Target, a DUF1214 domain-containing protein from Pseudomonadota: MGALGGEELRPHLASITSRASIHSPEGHRHPLRRGRHPHAGEYKLKVNDVPVGGFWSISVYNADGYFEPNDLNAYSLNNVTAKKDKDCSIEVQFGGCTENSVNCLPIVQGWNYMVRLYRPHKETLDGAWKFPAAMLAK

Starting nanobody, numbered sequentially: QVKLEESGGGLVQAGGSLRLSCAASGSTSNVFVMGWFRQAPGKEREFVADILLALGSTYYADSVKGRFTIYRDNYKNTVYLQMNSLKPEDTAVYYCNAIDSIFWPEYWGQGTQVTVSS

Computed backbone of the complex, before any changes:
């Protein structure tokens, strides 16, 4: 009975995790999630021409893999709802979000994100194309 | 919370047709995909078809392509599965599934039995 969920059973859905791509200088899961002075920078990624036949999304999670409540009620965005630049690219900001921020997802110490790709094309599956990583901007 | 209610199952002879319905109710504004899975006795649940609600884009398992059509009601969160040219291999309990785009919880219906006699 339902050992696998609907996402896992869909042959046309792939997911890519950040694997804590936002690391402390030590490059490991750091006790900073217990620390008093977490560094919550601003991170960005920019993506164009994601090779999917339909839909992609980004969801942000806390260190334990859960959504973290926030005042903006912002946890994910996708290629349908995100605002596009003139060249059809989408820039996503992680952290430093305000009510007026565009494509911005709040973060907490130890955060990570998951990209879900609906109908990924071959180059995503074989690694010839990679979803851009979030990079520190401030 | 989203609640899914399937209907339209039954007994039909091979070559026949059935239409399944799945009505979604509750907090449905962020449901982005609805679809159908099926489970035959002694087998694992398998994907049948789904539809992206915002885009209308559909996807089908190879075993049902050309025979089944998934579509939605423009005014309701109701999804239909038109099943034509039914085969005994299509006999299963058919389950509706929906996924919410905000928290990604998924929802399942209780299932509706489809039995195709030879």
């Amino acid at each position: 009975m339902g050992a696998l969920g609907g996402e896992e059973l869909r042959p046309h859905l792939a997911s890519i995790t950040s694997r804590a791509s936002i690391h402390s200088p030590e490059g490991h899961r750091h006790p900073l999630r217990r620390g008093r002075h977490p560094h919550a920078g601003e991170y960005k990624l920019k993506v164009n021409d994601v090779p999917v036949g339909g839909f992609w999304s980004i969801s942000v999670y806390n260190a334990d893999g859960y959504f973290e409540p926030n005042d903006l009620n912002a946890y994910s965005l996708n290629n349908v709802t995100a605002k596009k630049d003139k060249d059809c690219s989408i820039e996503v900001q992680f952290g430093g979000c305000t009510e007026n921020s565009v494509n911005c997802l709040p973060i907490v110490q130890g955060w990570n994100y998951m990209v879900r790709l609906y109908r990924p094309h071959k180059e995503t599956l074989d690694g010839a194309w990679k979803f851009p990583a979030a990079m520190l901007a401030k | 919370q989203v609640k899914l209610e399937e209907s339209g199952g039954g007994l039909v002879q091979a070559g026949g047709s059935l239409r399944l319905s799945c009505a979604a109710s509750g907090s449905t504004s962020n449901v982005f995909v609805m679809g159908w899975f099926r489970q035959a006795p002694g087998k694992e649940r398998e994907f049948v078809a789904d539809i992206l609600l915002a885009l209308g884009s559909t996807y089908y398992a190879d075993s049902v392509k050309g025979r089944f059509t998934i579509y939605r009601d423009n005014y309701k969160n109701t999804v239909y599965l038109q099943m034509n040219s039914l085969k005994p291999e299509d006999t299963a309990v058919y389950y509706c599934n929906a996924i919410d785009s905000i928290f990604w919880p998924e929802y399942w219906g209780q299932g509706t039995q489809v039995t195709v006699s030879s």

All structures and binding effects here are computed predictions, not measurements.

## Mutant 1

Changing Ser101 to Thr and Phe103 to Glu in the binder's CDR3 is computed to be unfavorable. In the baseline, Ser101 makes a backbone hydrogen bond to target Ser76, and Phe103 lies against target Phe67 and Tyr75. The mutant has no reliable placement, but a carboxylate is plausibly a poor substitute among aromatic rings.

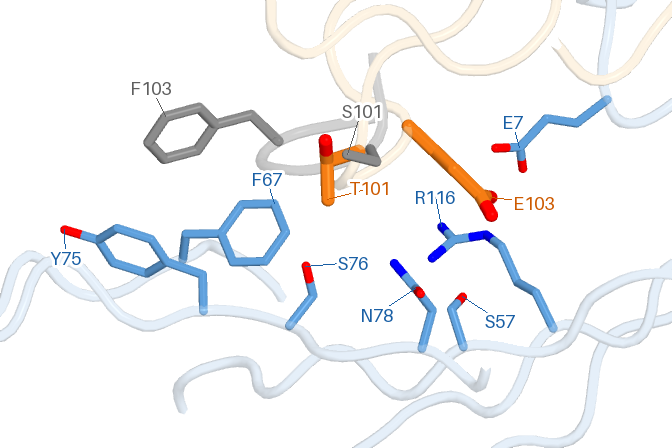
Phe103 to Glu and Ser101 to Thr, overlaid on the baseline pose near target Phe67, Tyr75 and Ser76, with old side chains gray, new ones orange and target residues blue. Here and below, any dashes link polar atoms that lie close in one sampled model; the text goes by what most predictions agree on, which may be fewer bonds.

## Mutant 2

Leu52 to Tyr and Ser57 to Thr in CDR2, with Asn97 to Arg in CDR3, reduce predicted binding. Leu52 rests on target Gly54 and Tyr118, while Ser57 and Asn97 hydrogen-bond to target Arg119 and Arg10, respectively. No convincing complex emerges. An arginine at 97 may repel the target's Arg10.

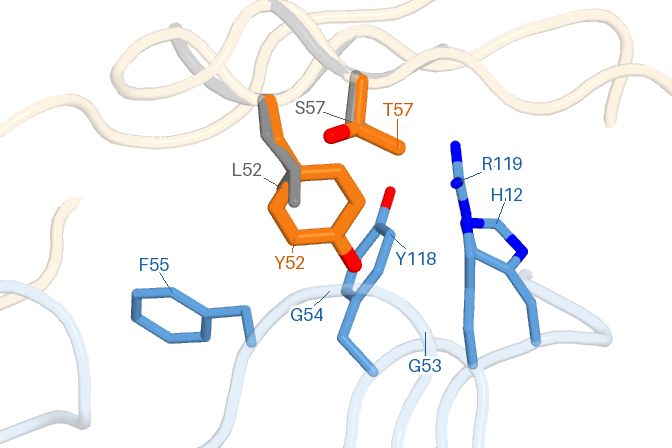
Leu52 to Tyr and Ser57 to Thr, overlaid on the baseline pose near target Gly54, Tyr118 and Arg119.

## Mutant 3

With Leu52 to Phe and Thr58 to Val, the binder underperforms in silico, and its position becomes uncertain. Thr58 bonds to target Arg119 through its backbone, which valine retains, so suspicion falls on a ring crowding target Gly54 and Tyr118.

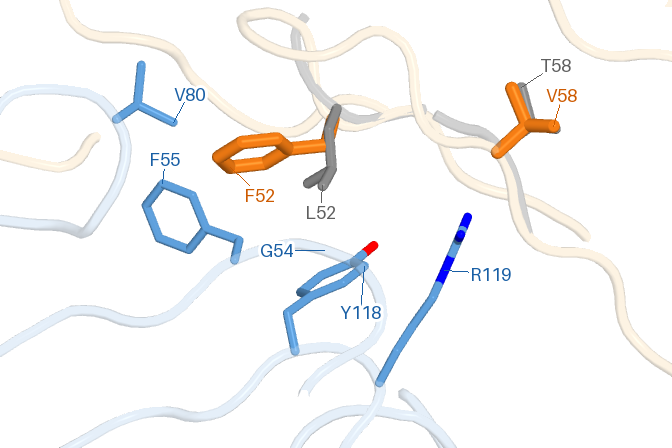
Leu52 to Phe and Thr58 to Val, overlaid on the baseline pose near target Gly54, Tyr118 and Arg119.

## Mutant 4

Asp50 to Asn, Leu55 to Trp and Ser57 to Phe, all in CDR2, are together predicted to destabilize the complex. Asp50 forms a salt bridge with target Arg10 and hydrogen bonds to target His12 and Tyr118. The mutant cannot be placed reliably. It gives up that charge and the serine hydroxyl near target Arg119, and adds bulk where Leu55 meets target Gly54 and Val80; any of these could matter.

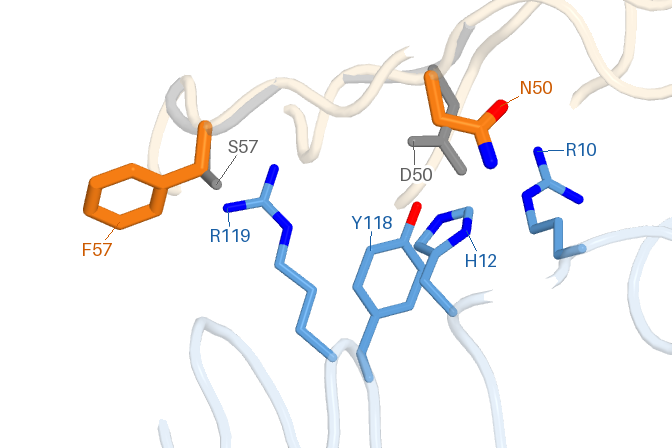
Asp50 to Asn and Ser57 to Phe, overlaid on the baseline pose near target Arg10, His12, Tyr118 and Arg119.

## Mutant 5

Predicted binding is reduced by Phe32 to Ala in CDR1 combined with Leu52 to Phe. The binder loses the ring that lies against target Phe55, and no dependable pose results. Position 52 is aromatic again, as in mutants 2 and 3, which hints at limited room beside target Tyr118.

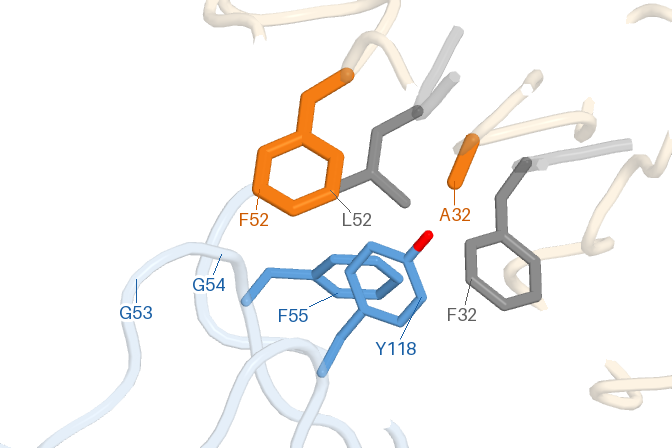
Leu52 to Phe and Phe32 to Ala near target Gly54, Phe55 and Tyr118.

## Mutant 6

Trp104 to Phe with Glu106 to Arg, both in CDR3, is computed to be unfavorable. Trp104 contacts target Glu7 and Arg116 and hydrogen-bonds to target Ser59. Glu106 bonds to the backbone of target Gly6, although it sits near the like-charged target Glu8. The mutant's placement is unresolved. Arginine might relieve that repulsion, but it cannot replace glutamate as a hydrogen-bond acceptor.

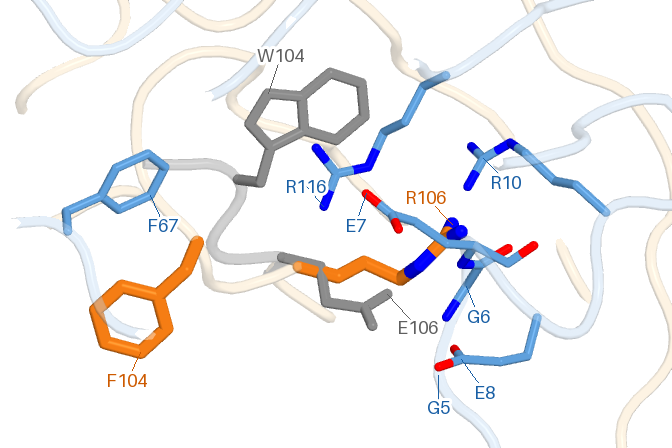
Trp104 to Phe and Glu106 to Arg, overlaid on the baseline pose near target Gly6, Glu7, Glu8 and Arg116.

## Mutant 7

Ile102 to Asn with Trp104 to Phe is predicted to stabilize the complex. Asn102 settles against target Ser76, which isoleucine only grazed. Phe104 gives up tryptophan's contacts and meets target Phe67, while the binder's Phe103 shifts from target Phe67 and Tyr75 to Phe55 and Arg116. Binder Val33 also reaches target Phe55, and Glu106 no longer sits close to target Glu8. The gain seems to come from a repacked CDR3. This mutant becomes the baseline.

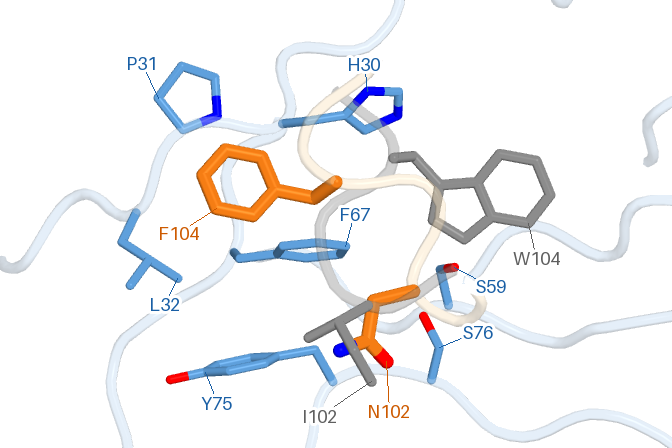
Trp104 to Phe and Ile102 to Asn near target Ser59, Phe67, Tyr75 and Ser76.

## Mutant 8

Val33 to Ala, Leu55 to Tyr and Glu106 to Asn reduce predicted binding. Ala33 does not sustain valine's contact with target Phe55 and Tyr118, and Tyr55 only skims target Gly54, where leucine sat closely. Asn106 loses the hydrogen bond to the target's Gly6 backbone. Every changed site loosens, so the cost may be shared.

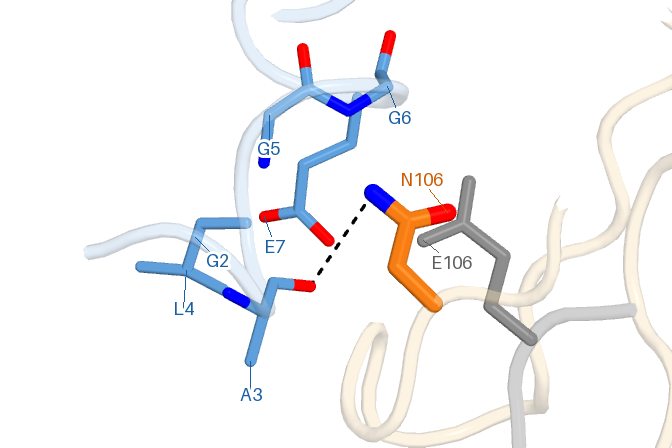
Glu106 to Asn near target Ala3, Gly6 and Glu7.

## Mutant 9

Asp50 to His, Ala54 to Ser and Glu106 to Asn are computed to be strongly unfavorable. No trustworthy pose remains. Ala54 only brushes target Val80, so the likelier causes are the removal of the carboxylates that pair with target Arg10 and the target's Gly6 backbone.

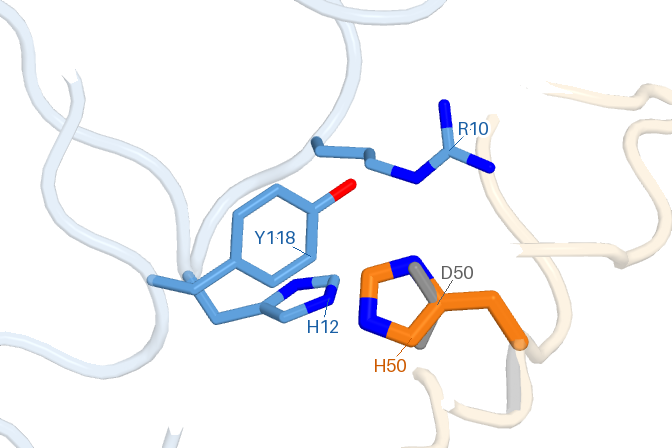
Asp50 to His, overlaid on the baseline pose near target Arg10, His12 and Tyr118.

## Mutant 10

The binder carrying Leu52 to Asn and Glu106 to Tyr underperforms badly in silico. Leu52 lies against target Phe55 and Tyr118 in the baseline, and Glu106 bonds to target Gly6. With no settled pose, the effects cannot be separated, though every mutant so far that replaces Glu106 has fared worse.

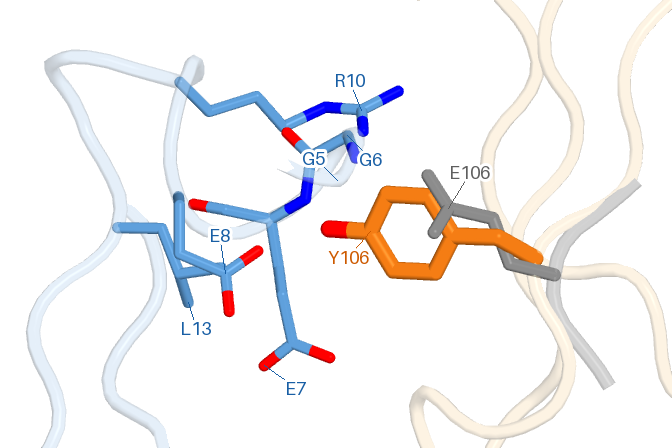
Glu106 to Tyr, overlaid on the baseline pose near target Gly5, Gly6 and Glu7.

## Mutant 11

Predicted binding drops sharply with Val33 to Trp and Tyr59 to Trp. Val33 fits against target Phe55 and Tyr118, and Tyr59 against target His12. The new arrangement is uncertain, but an indole may be too large at one or both sites, particularly in place of valine.

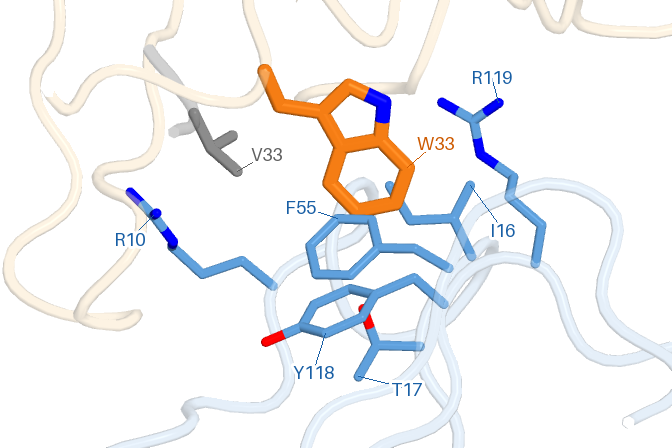
Val33 to Trp near target Arg10, Phe55 and Tyr118.

## Mutant 12

Val33 to Glu, Phe103 to Gly and Phe104 to Ser are predicted to destabilize the complex severely. Phe103 nestles among target Phe55, Ser57, Arg116 and Tyr118, and Phe104 covers target Phe67. Removing both rings and putting a charge beside target Phe55 probably strips away the hydrophobic core of the interface, and no credible pose is found.

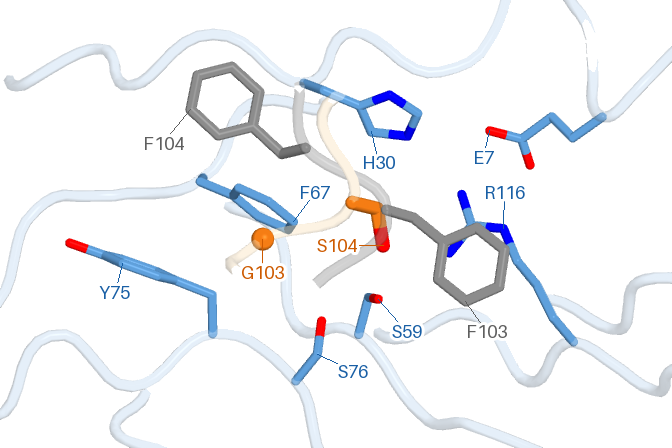
Phe103 to Gly and Phe104 to Ser, overlaid on the baseline pose near target Phe67, Tyr75 and Arg116.

## Mutant 13

Ala54 to Gly with Asn102 to Ile greatly reduces predicted binding. Asn102 sits against target Ser76, whereas Ala54 hardly reaches target Val80. The mutant lacks a clear placement. Restoring isoleucine may undo the repacking seen in mutant 7, although glycine could also loosen CDR2.

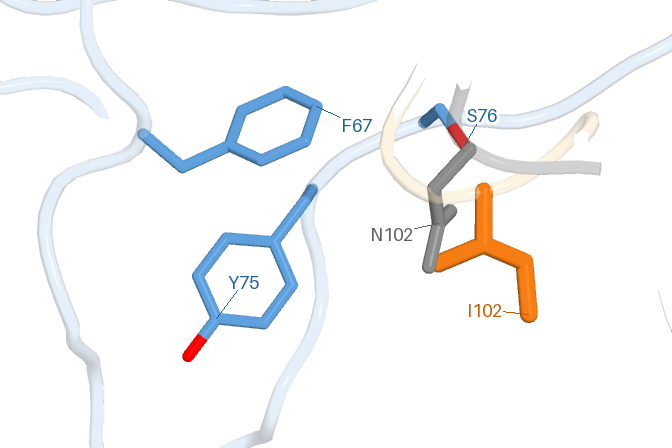
Asn102 to Ile near target Phe67, Tyr75 and Ser76.

## Mutant 14

Ser101 to Asp with Phe103 to Gly underperforms the baseline in silico. Asp101 hydrogen-bonds to target Asn78 and makes a backbone bond to target Ser76, both only grazed by serine, and Glu106 gains a bond to the target's Glu7 backbone. However, Gly103 vacates the site around target Phe55 and Tyr118, and Phe104 leaves target Phe67. The polar gains apparently cannot repay the lost aromatic packing.

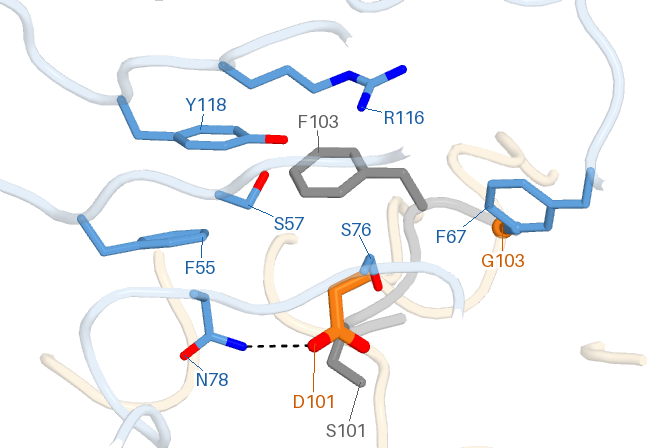
Ser101 to Asp and Phe103 to Gly near target Phe55, Ser76, Asn78 and Tyr118.

## Mutant 15

With Phe32 to Ala, Leu52 to Asn and Ser101 to Leu, predicted binding is greatly improved. Ala32 keeps contact with target Phe55 but releases target Asn78 and Val80. Leu101 now covers target Phe55 and Val80, plausibly taking over the hydrophobic patch that the ring vacates. Asn52 touches the target only lightly, while Asp50 draws against target His12 and Tyr118, and Phe103 reaches target Trp56. Ala32 and Asn52 also appear in mutants 5 and 10, respectively, so their value seems to depend on the accompanying changes. This is the new baseline.

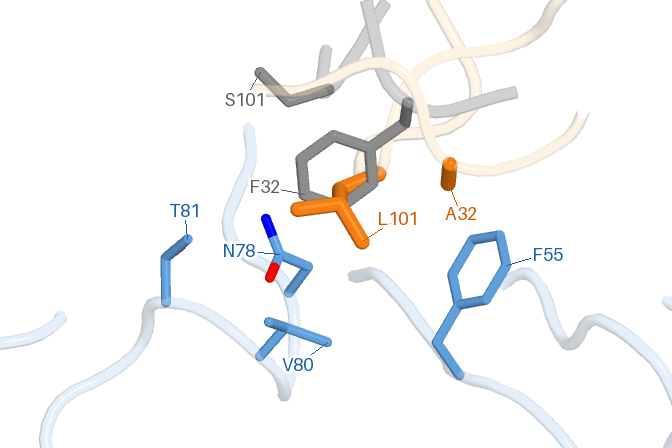
Ser101 to Leu and Phe32 to Ala near target Phe55, Asn78 and Val80.

## Mutant 16

Ala32 to Gly, Val33 to Ala and Thr58 to Pro together outperform the baseline in silico. Gly32 eases off target Phe55, and Pro58 loses the backbone bond to target Arg119. Unlike in mutant 8, Ala33 holds contact with target Phe55 and Tyr118. Asn52 gains a hydrogen bond to the target's Gly53 backbone and rests on target Tyr118, while Tyr59 leaves target Pro11. Smaller CDR1 residues may let CDR2 settle closer, but the contacts only partly explain the gain. These changes are kept.

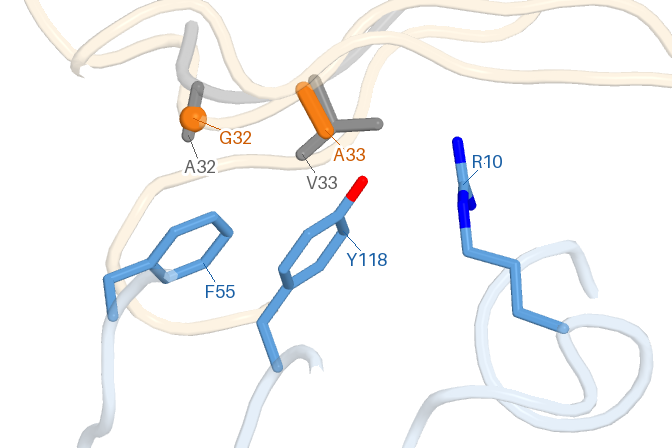
Val33 to Ala and Ala32 to Gly near target Arg10, Phe55 and Tyr118.

## What the target wants

Mutant 16 is the best design, with a confidently modelled interface and predicted binding far above the start: QVKLEESGGGLVQAGGSLRLSCAASGSTSNVGAMGWFRQAPGKEREFVADINLALGSPYYADSVKGRFTIYRDNYKNTVYLQMNSLKPEDTAVYYCNAIDLNFFPEYWGQGTQVTVSS

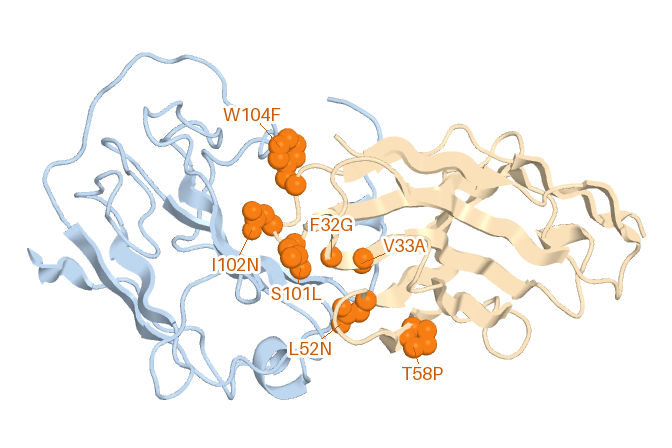
The final complex, with the target pale blue, the binder pale orange and side chains that differ from the start as orange spheres.

The predictions favor a hydrophobic center around target Phe55 and Tyr118. Binder Phe103 fills it, reaching target Leu13, Trp56 and Arg116 as well, with Leu101 extending to target Val80 and Phe104 meeting target His30 and Phe67. Alongside Leu101, small residues at binder positions 32 and 33 are favored.

Polar partners surround this center. Target Arg10 pairs with binder Asp50 and Asn97, and Asp50 also bonds to target His12 and Tyr118. Compact amides suit binder positions 52 and 102, bonding to target Gly53 and Asn78, respectively, and Glu106 holds the target's Gly6 backbone. Binder Tyr59 lies on target His12 and Arg119. The framework's Phe37, Arg45, Phe47 and Trp108 cover the target stretch from Gly5 to His12, though none is varied here.

The predictions argue against replacing binder Asp50, Asn97, Phe103 or Glu106, putting rings at 52 or 55, and placing bulk or charge at 33. Every mutant combines changes, so these preferences are inferences, and a residue disfavored in one combination can be favored in another.